Interviewer: The target is a GNAT family acetyltransferase from Eubacteriales, possibly just one domain: MTERQKNLIEKNLKAFVHNFGSIRIEKEDYGRGFYVFWPAESDSYIQYCYSIEYLDGWLYGCVQGKLRMKFTEKRECELYG

The starting design is a 69-residue minibinder: SDAARVARIRELLRLVNAAETPEDKIRYFREMLPLAERVQQSDSEDYRNKGFIYAMFAGQNLEILEAQQ

Where do they meet?

Designer: The binder's third helix lies against target Phe16, Phe20, Trp38, Ile46, Trp58, Cys62 and Met69, a largely hydrophobic surface with Lys66 alongside. Its first helix meets the target loop around Ser44. All structures and outcomes here are computed, with no experiment behind them.

Interviewer: Each mutant builds on the best design so far, the parent sequence. Could Gln40Phe with Gln60Arg boost predicted binding?

Designer: No, it likely stays level, so neither is kept. In helix 2, Phe40 rests against target Met69, which glutamine only grazes. In helix 3, Arg60 loses the marginal contacts with target Gln47 and Trp58. Binder Leu13 also slips off target Ser44.

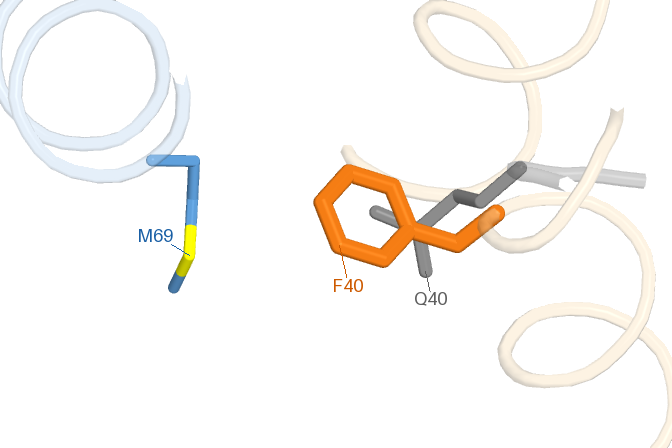
Gln40Phe beside target Met69, with the old side chain gray, the new one orange and target residues blue. Only one of the repeated predictions is pictured each time, with dashes for its possible hydrogen bonds; the text follows the consensus of the predictions, so the two can differ.

Interviewer: Do Asn17Asp and Phe52Met together make a weaker binder?

Designer: Yes, it is predicted to be weaker. In the parent sequence, Asn17 hydrogen-bonds to the backbone of target Tyr45, and Phe52 nestles among target Phe20, Gly65, Lys66 and Met69. The mutant cannot be placed reliably, and either substitution could be responsible.

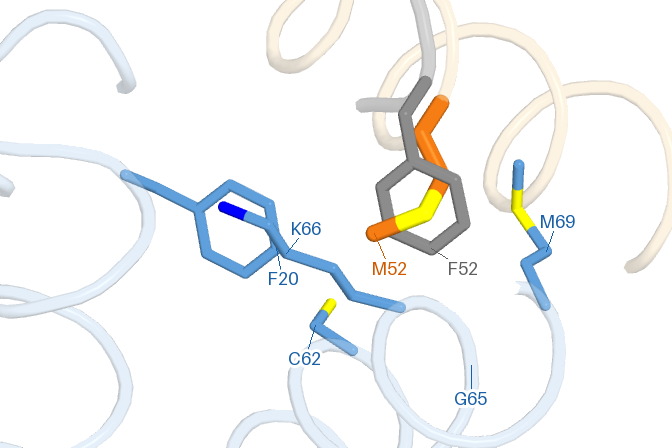
Phe52Met among target Phe20, Cys62, Gly65, Lys66 and Met69.

Interviewer: Does Leu13Phe hurt?

Designer: Yes, it hurts predicted binding. Leu13, in helix 1, fits against target Ser44 and Ile46. A rigid ring may suit that space poorly, though there is no dependable mutant structure to confirm it.

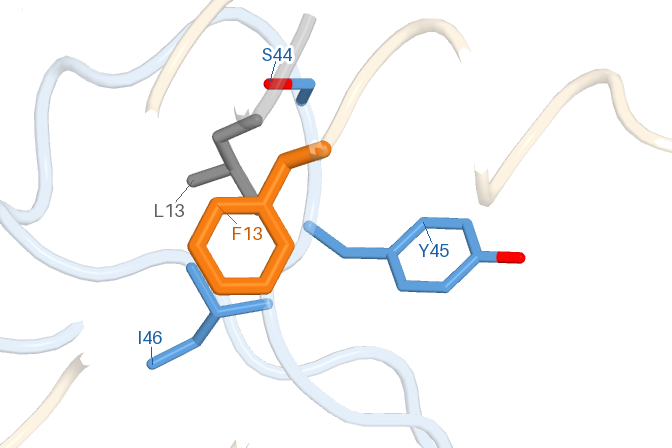
Leu13Phe near target Ser44, Tyr45 and Ile46.

Interviewer: Is Leu13Glu with Lys50Arg worth pursuing?

Designer: No, it is expected to bind worse. This pair alters both that leucine and the helix 3 lysine lying on target Trp38, and the binder's placement becomes uncertain. Glutamate might be repelled by target Asp43, but the two effects cannot be separated.

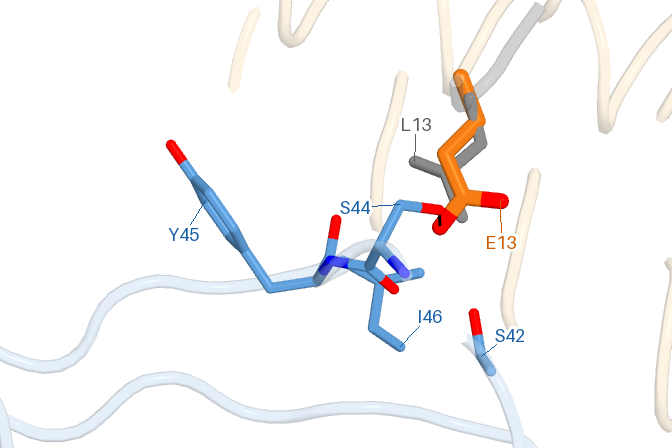
Leu13Glu near target Ser42, Ser44, Tyr45 and Ile46.

Interviewer: Could Phe57Tyr strengthen the interaction?

Designer: No, modelled binding stays about level, and Phe57 remains. Either ring reaches from helix 3 to target Ile46, so the hydroxyl appears to add little. Binder Leu13 again loses contact with target Ser44.

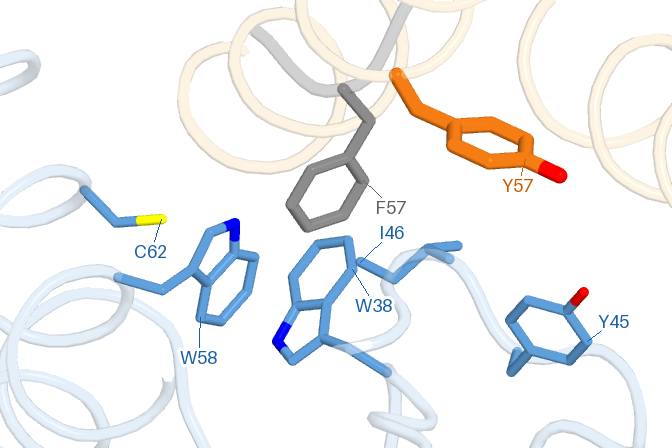
Phe57Tyr with target Trp38, Ile46 and Trp58.

Interviewer: Would Asn49Gln with Gln60Val weaken the binder?

Designer: Yes, according to the prediction. In the parent sequence's third helix, Asn49 hydrogen-bonds to target Lys66, while Gln60 skims target Gln47 and Trp58. The mutant has no convincing bound arrangement, and this pair alone cannot tell us why.

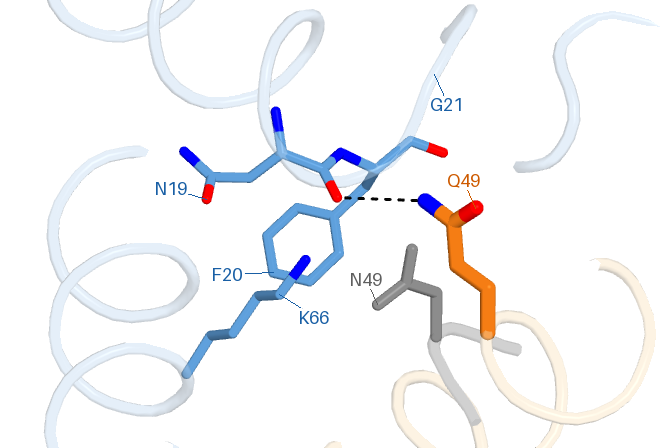
Asn49Gln near target Asn19, Phe20, Gly21 and Lys66.

Interviewer: Does Gln60Asp do any harm?

Designer: No, predicted binding is essentially unchanged, and the parent sequence stands. Aspartate gives up the faint contacts with target Gln47 and Trp58, suggesting that they contribute little.

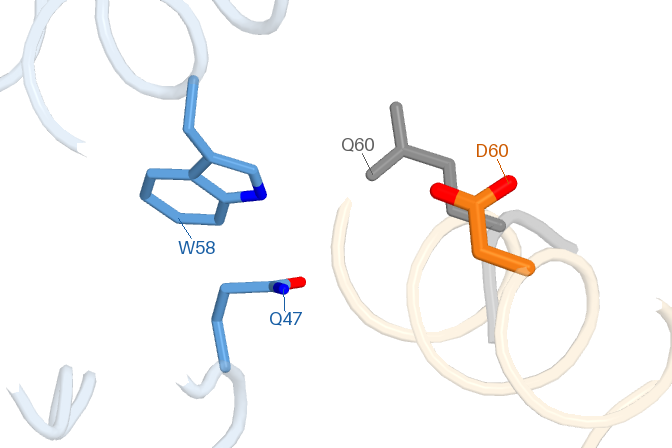
Gln60Asp beside target Gln47 and Trp58.

Interviewer: Is Asn49Gln worth pursuing on its own?

Designer: No, it is computed to bind worse, with no trustworthy placement. Glutamine keeps the amide but adds a methylene, so the hydrogen bond to target Lys66 may depend on asparagine's shorter reach. This substitution could account for the earlier setback with Gln60Val.

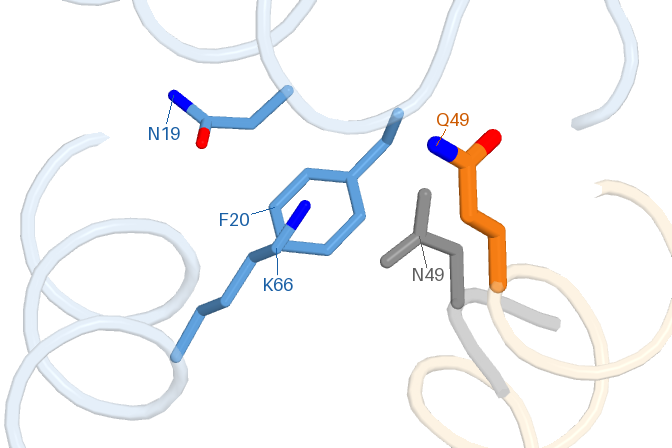
Asn49Gln with target Asn19, Phe20 and Lys66.

Interviewer: Could Gln60Leu improve binding?

Designer: No, predicted binding drops, and the complex becomes uncertain. Glutamine's slight contacts with target Gln47 and Trp58 do not explain that. Since arginine and aspartate are tolerated, this peripheral position may prefer a polar side chain.

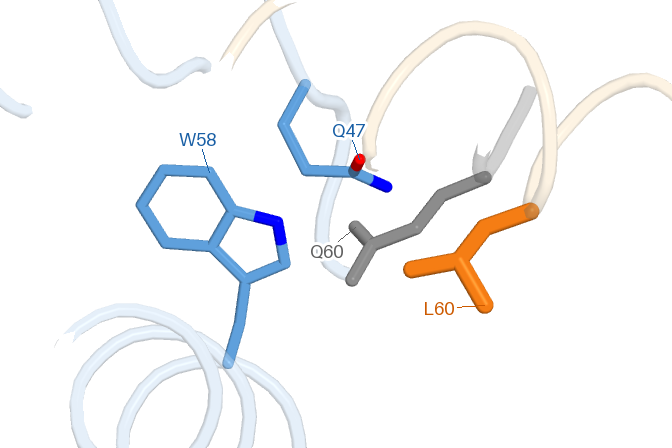
Gln60Leu beside target Gln47 and Trp58.

Interviewer: Can you tell me whether Arg14Leu makes a weaker binder?

Designer: Yes, weaker in the prediction, and without a settled position on the target. Arg14, in helix 1, only brushes target Ser44, so lost contacts explain little. Leucine may be a poor neighbor for that polar loop.

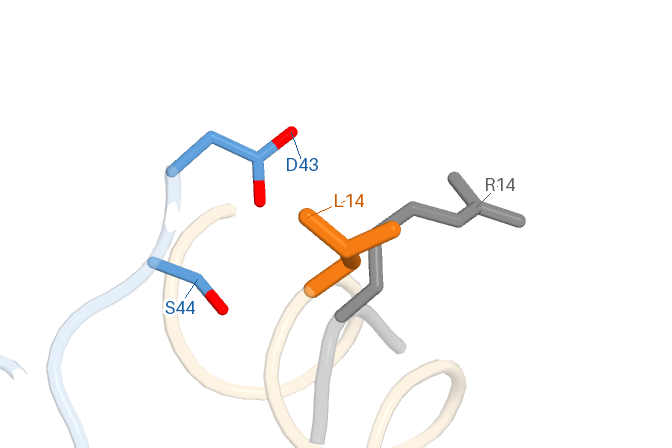
Arg14Leu near target Asp43 and Ser44.

Interviewer: Does Met56Ala hurt binding?

Designer: Yes, it is expected to. Met56 extends from helix 3 onto target Trp58 and Cys62. Alanine's lone methyl probably leaves that hydrophobic space unfilled, although the mutant's structure is too uncertain to show it.

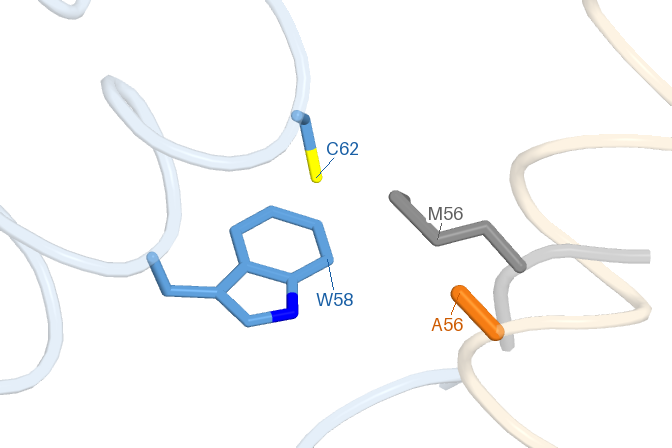
Met56Ala beside target Trp58 and Cys62.

Interviewer: Is Lys50Phe worth pursuing?

Designer: Yes, it is predicted to bind far better, and it becomes the parent sequence. Both side chains lie against target Trp38, but phenylalanine plausibly offers the indole a broader nonpolar face without bringing a charge. Nearby, binder Tyr54 gains a hydrogen bond to the backbone of target Trp38 and a contact with target Ile46. Binder Asn17 no longer leans on target Tyr45.

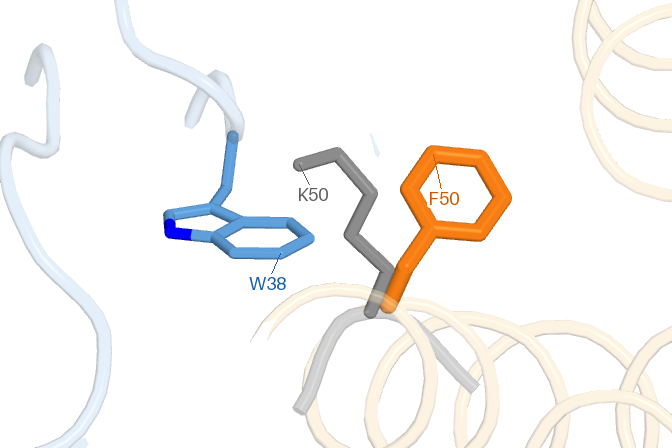
Lys50Phe beside target Trp38.

Interviewer: Could Glu45Ala boost affinity?

Designer: No, it lowers predicted affinity, so Glu45 stays. This helix 3 glutamate forms a salt bridge with target Lys66, whereas alanine makes no lasting contact. Losing the charge pair is the likely cost.

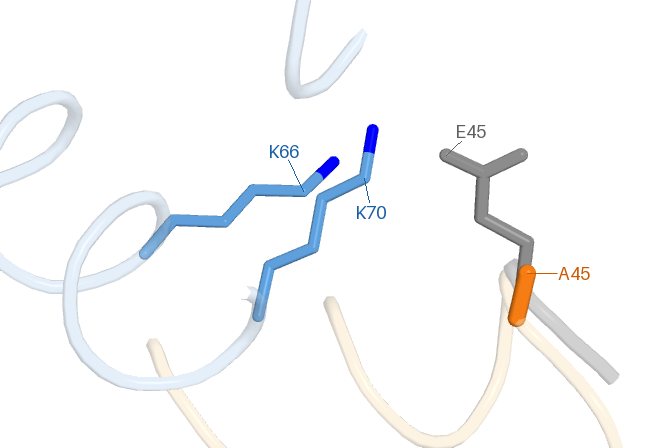
Glu45Ala near target Lys66 and Lys70.

Interviewer: Do Leu13Arg and Gln40Leu together make the binder weaker?

Designer: Not weaker; it is predicted to be stronger, and both join the parent sequence. Arg13 keeps the contact with target Ser44 and, in place of leucine's contact with Ile46, makes a hydrogen bond to target Ser42 and a salt bridge with Asp43. Leu40 sits against target Met69, as Gln40 does by this stage. Arginine seems suited to the acidic loop, and leucine to methionine, but neither can be credited alone.

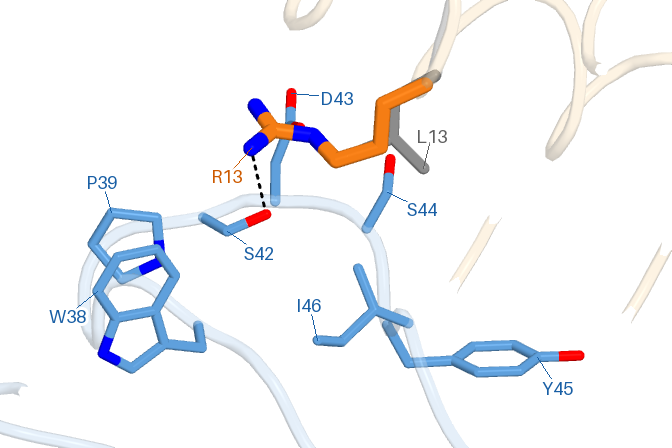
Leu13Arg with target Ser42, Asp43, Ser44 and Ile46.

Interviewer: Does Arg14Glu hurt?

Designer: No, it helps predicted binding and is carried forward. Where arginine only skirts target Asp43 and Ser44, glutamate hydrogen-bonds to Ser44, and binder Arg13 now also rests against target Ser42. Those gains apparently outweigh bringing a negative charge close to Asp43.

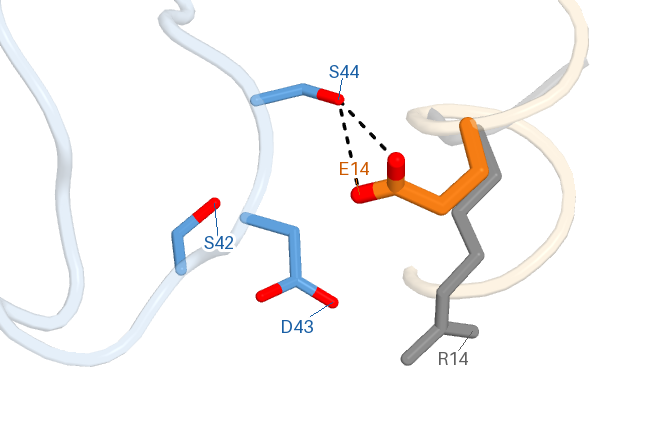
Arg14Glu near target Ser42, Asp43 and Ser44.

Interviewer: Is Phe57Met worth pursuing?

Designer: No, it is predicted to bind far worse. Phe57 covers target Ile46, and with methionine no reliable complex emerges. Since tyrosine is tolerated in an earlier parent sequence, this position seems to need an aromatic ring's shape as well as hydrophobicity.

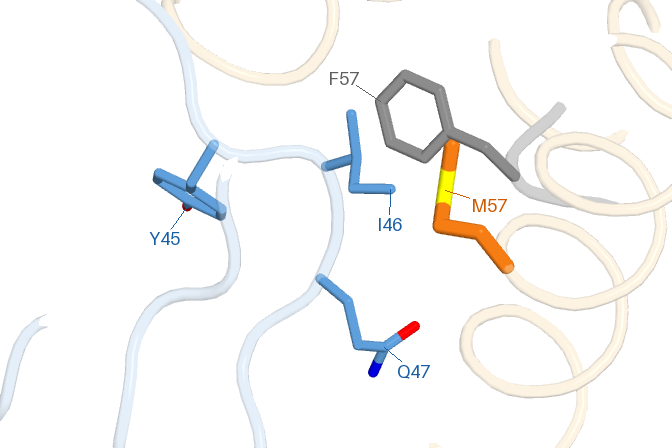
Phe57Met near target Tyr45, Ile46 and Gln47.

Interviewer: Which design comes out best overall?

Designer: The one carrying Leu13Arg, Arg14Glu, Gln40Leu and Lys50Phe. Its interface is modelled with confidence, and it is predicted to bind far better than the start: SDAARVARIRELRELVNAAETPEDKIRYFREMLPLAERVLQSDSEDYRNFGFIYAMFAGQNLEILEAQQ

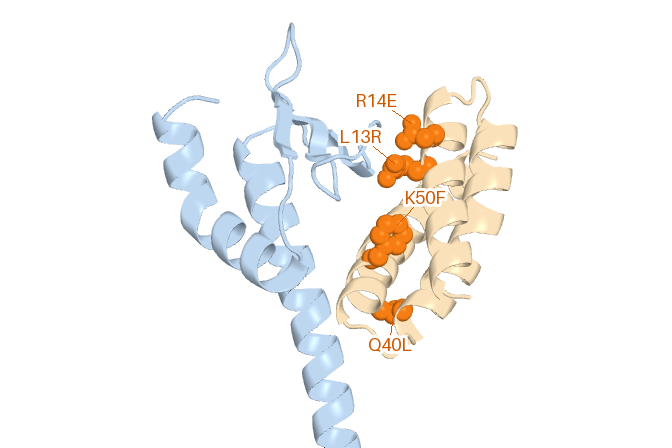
The whole final complex, with the target pale blue, the binder pale orange and side chains that differ from the start as orange spheres.

Interviewer: What does this target want from a binder?

Designer: The predictions favor a large hydrophobic face on helix 3: an aromatic ring at 50 against target Trp38, another at 57 against Ile46, and a long nonpolar side chain at 56 against Trp58 and Cys62. Binder Phe52, Ile53 and Tyr54 complete that face, though none is varied alone. Beside it, they favor a short amide at 49 and an acid at 45, both engaging target Lys66.

On helix 1, they favor polar partners for the target's Ser42 to Ser44 loop: glutamate at 14 and arginine at 13, the latter supported only together with Leu40 against target Met69. They disfavor phenylalanine at 13, leucine at 14 or 60, lengthening Asn49, trimming Glu45 or Met56 to alanine, and especially exchanging the ring at 57 for methionine.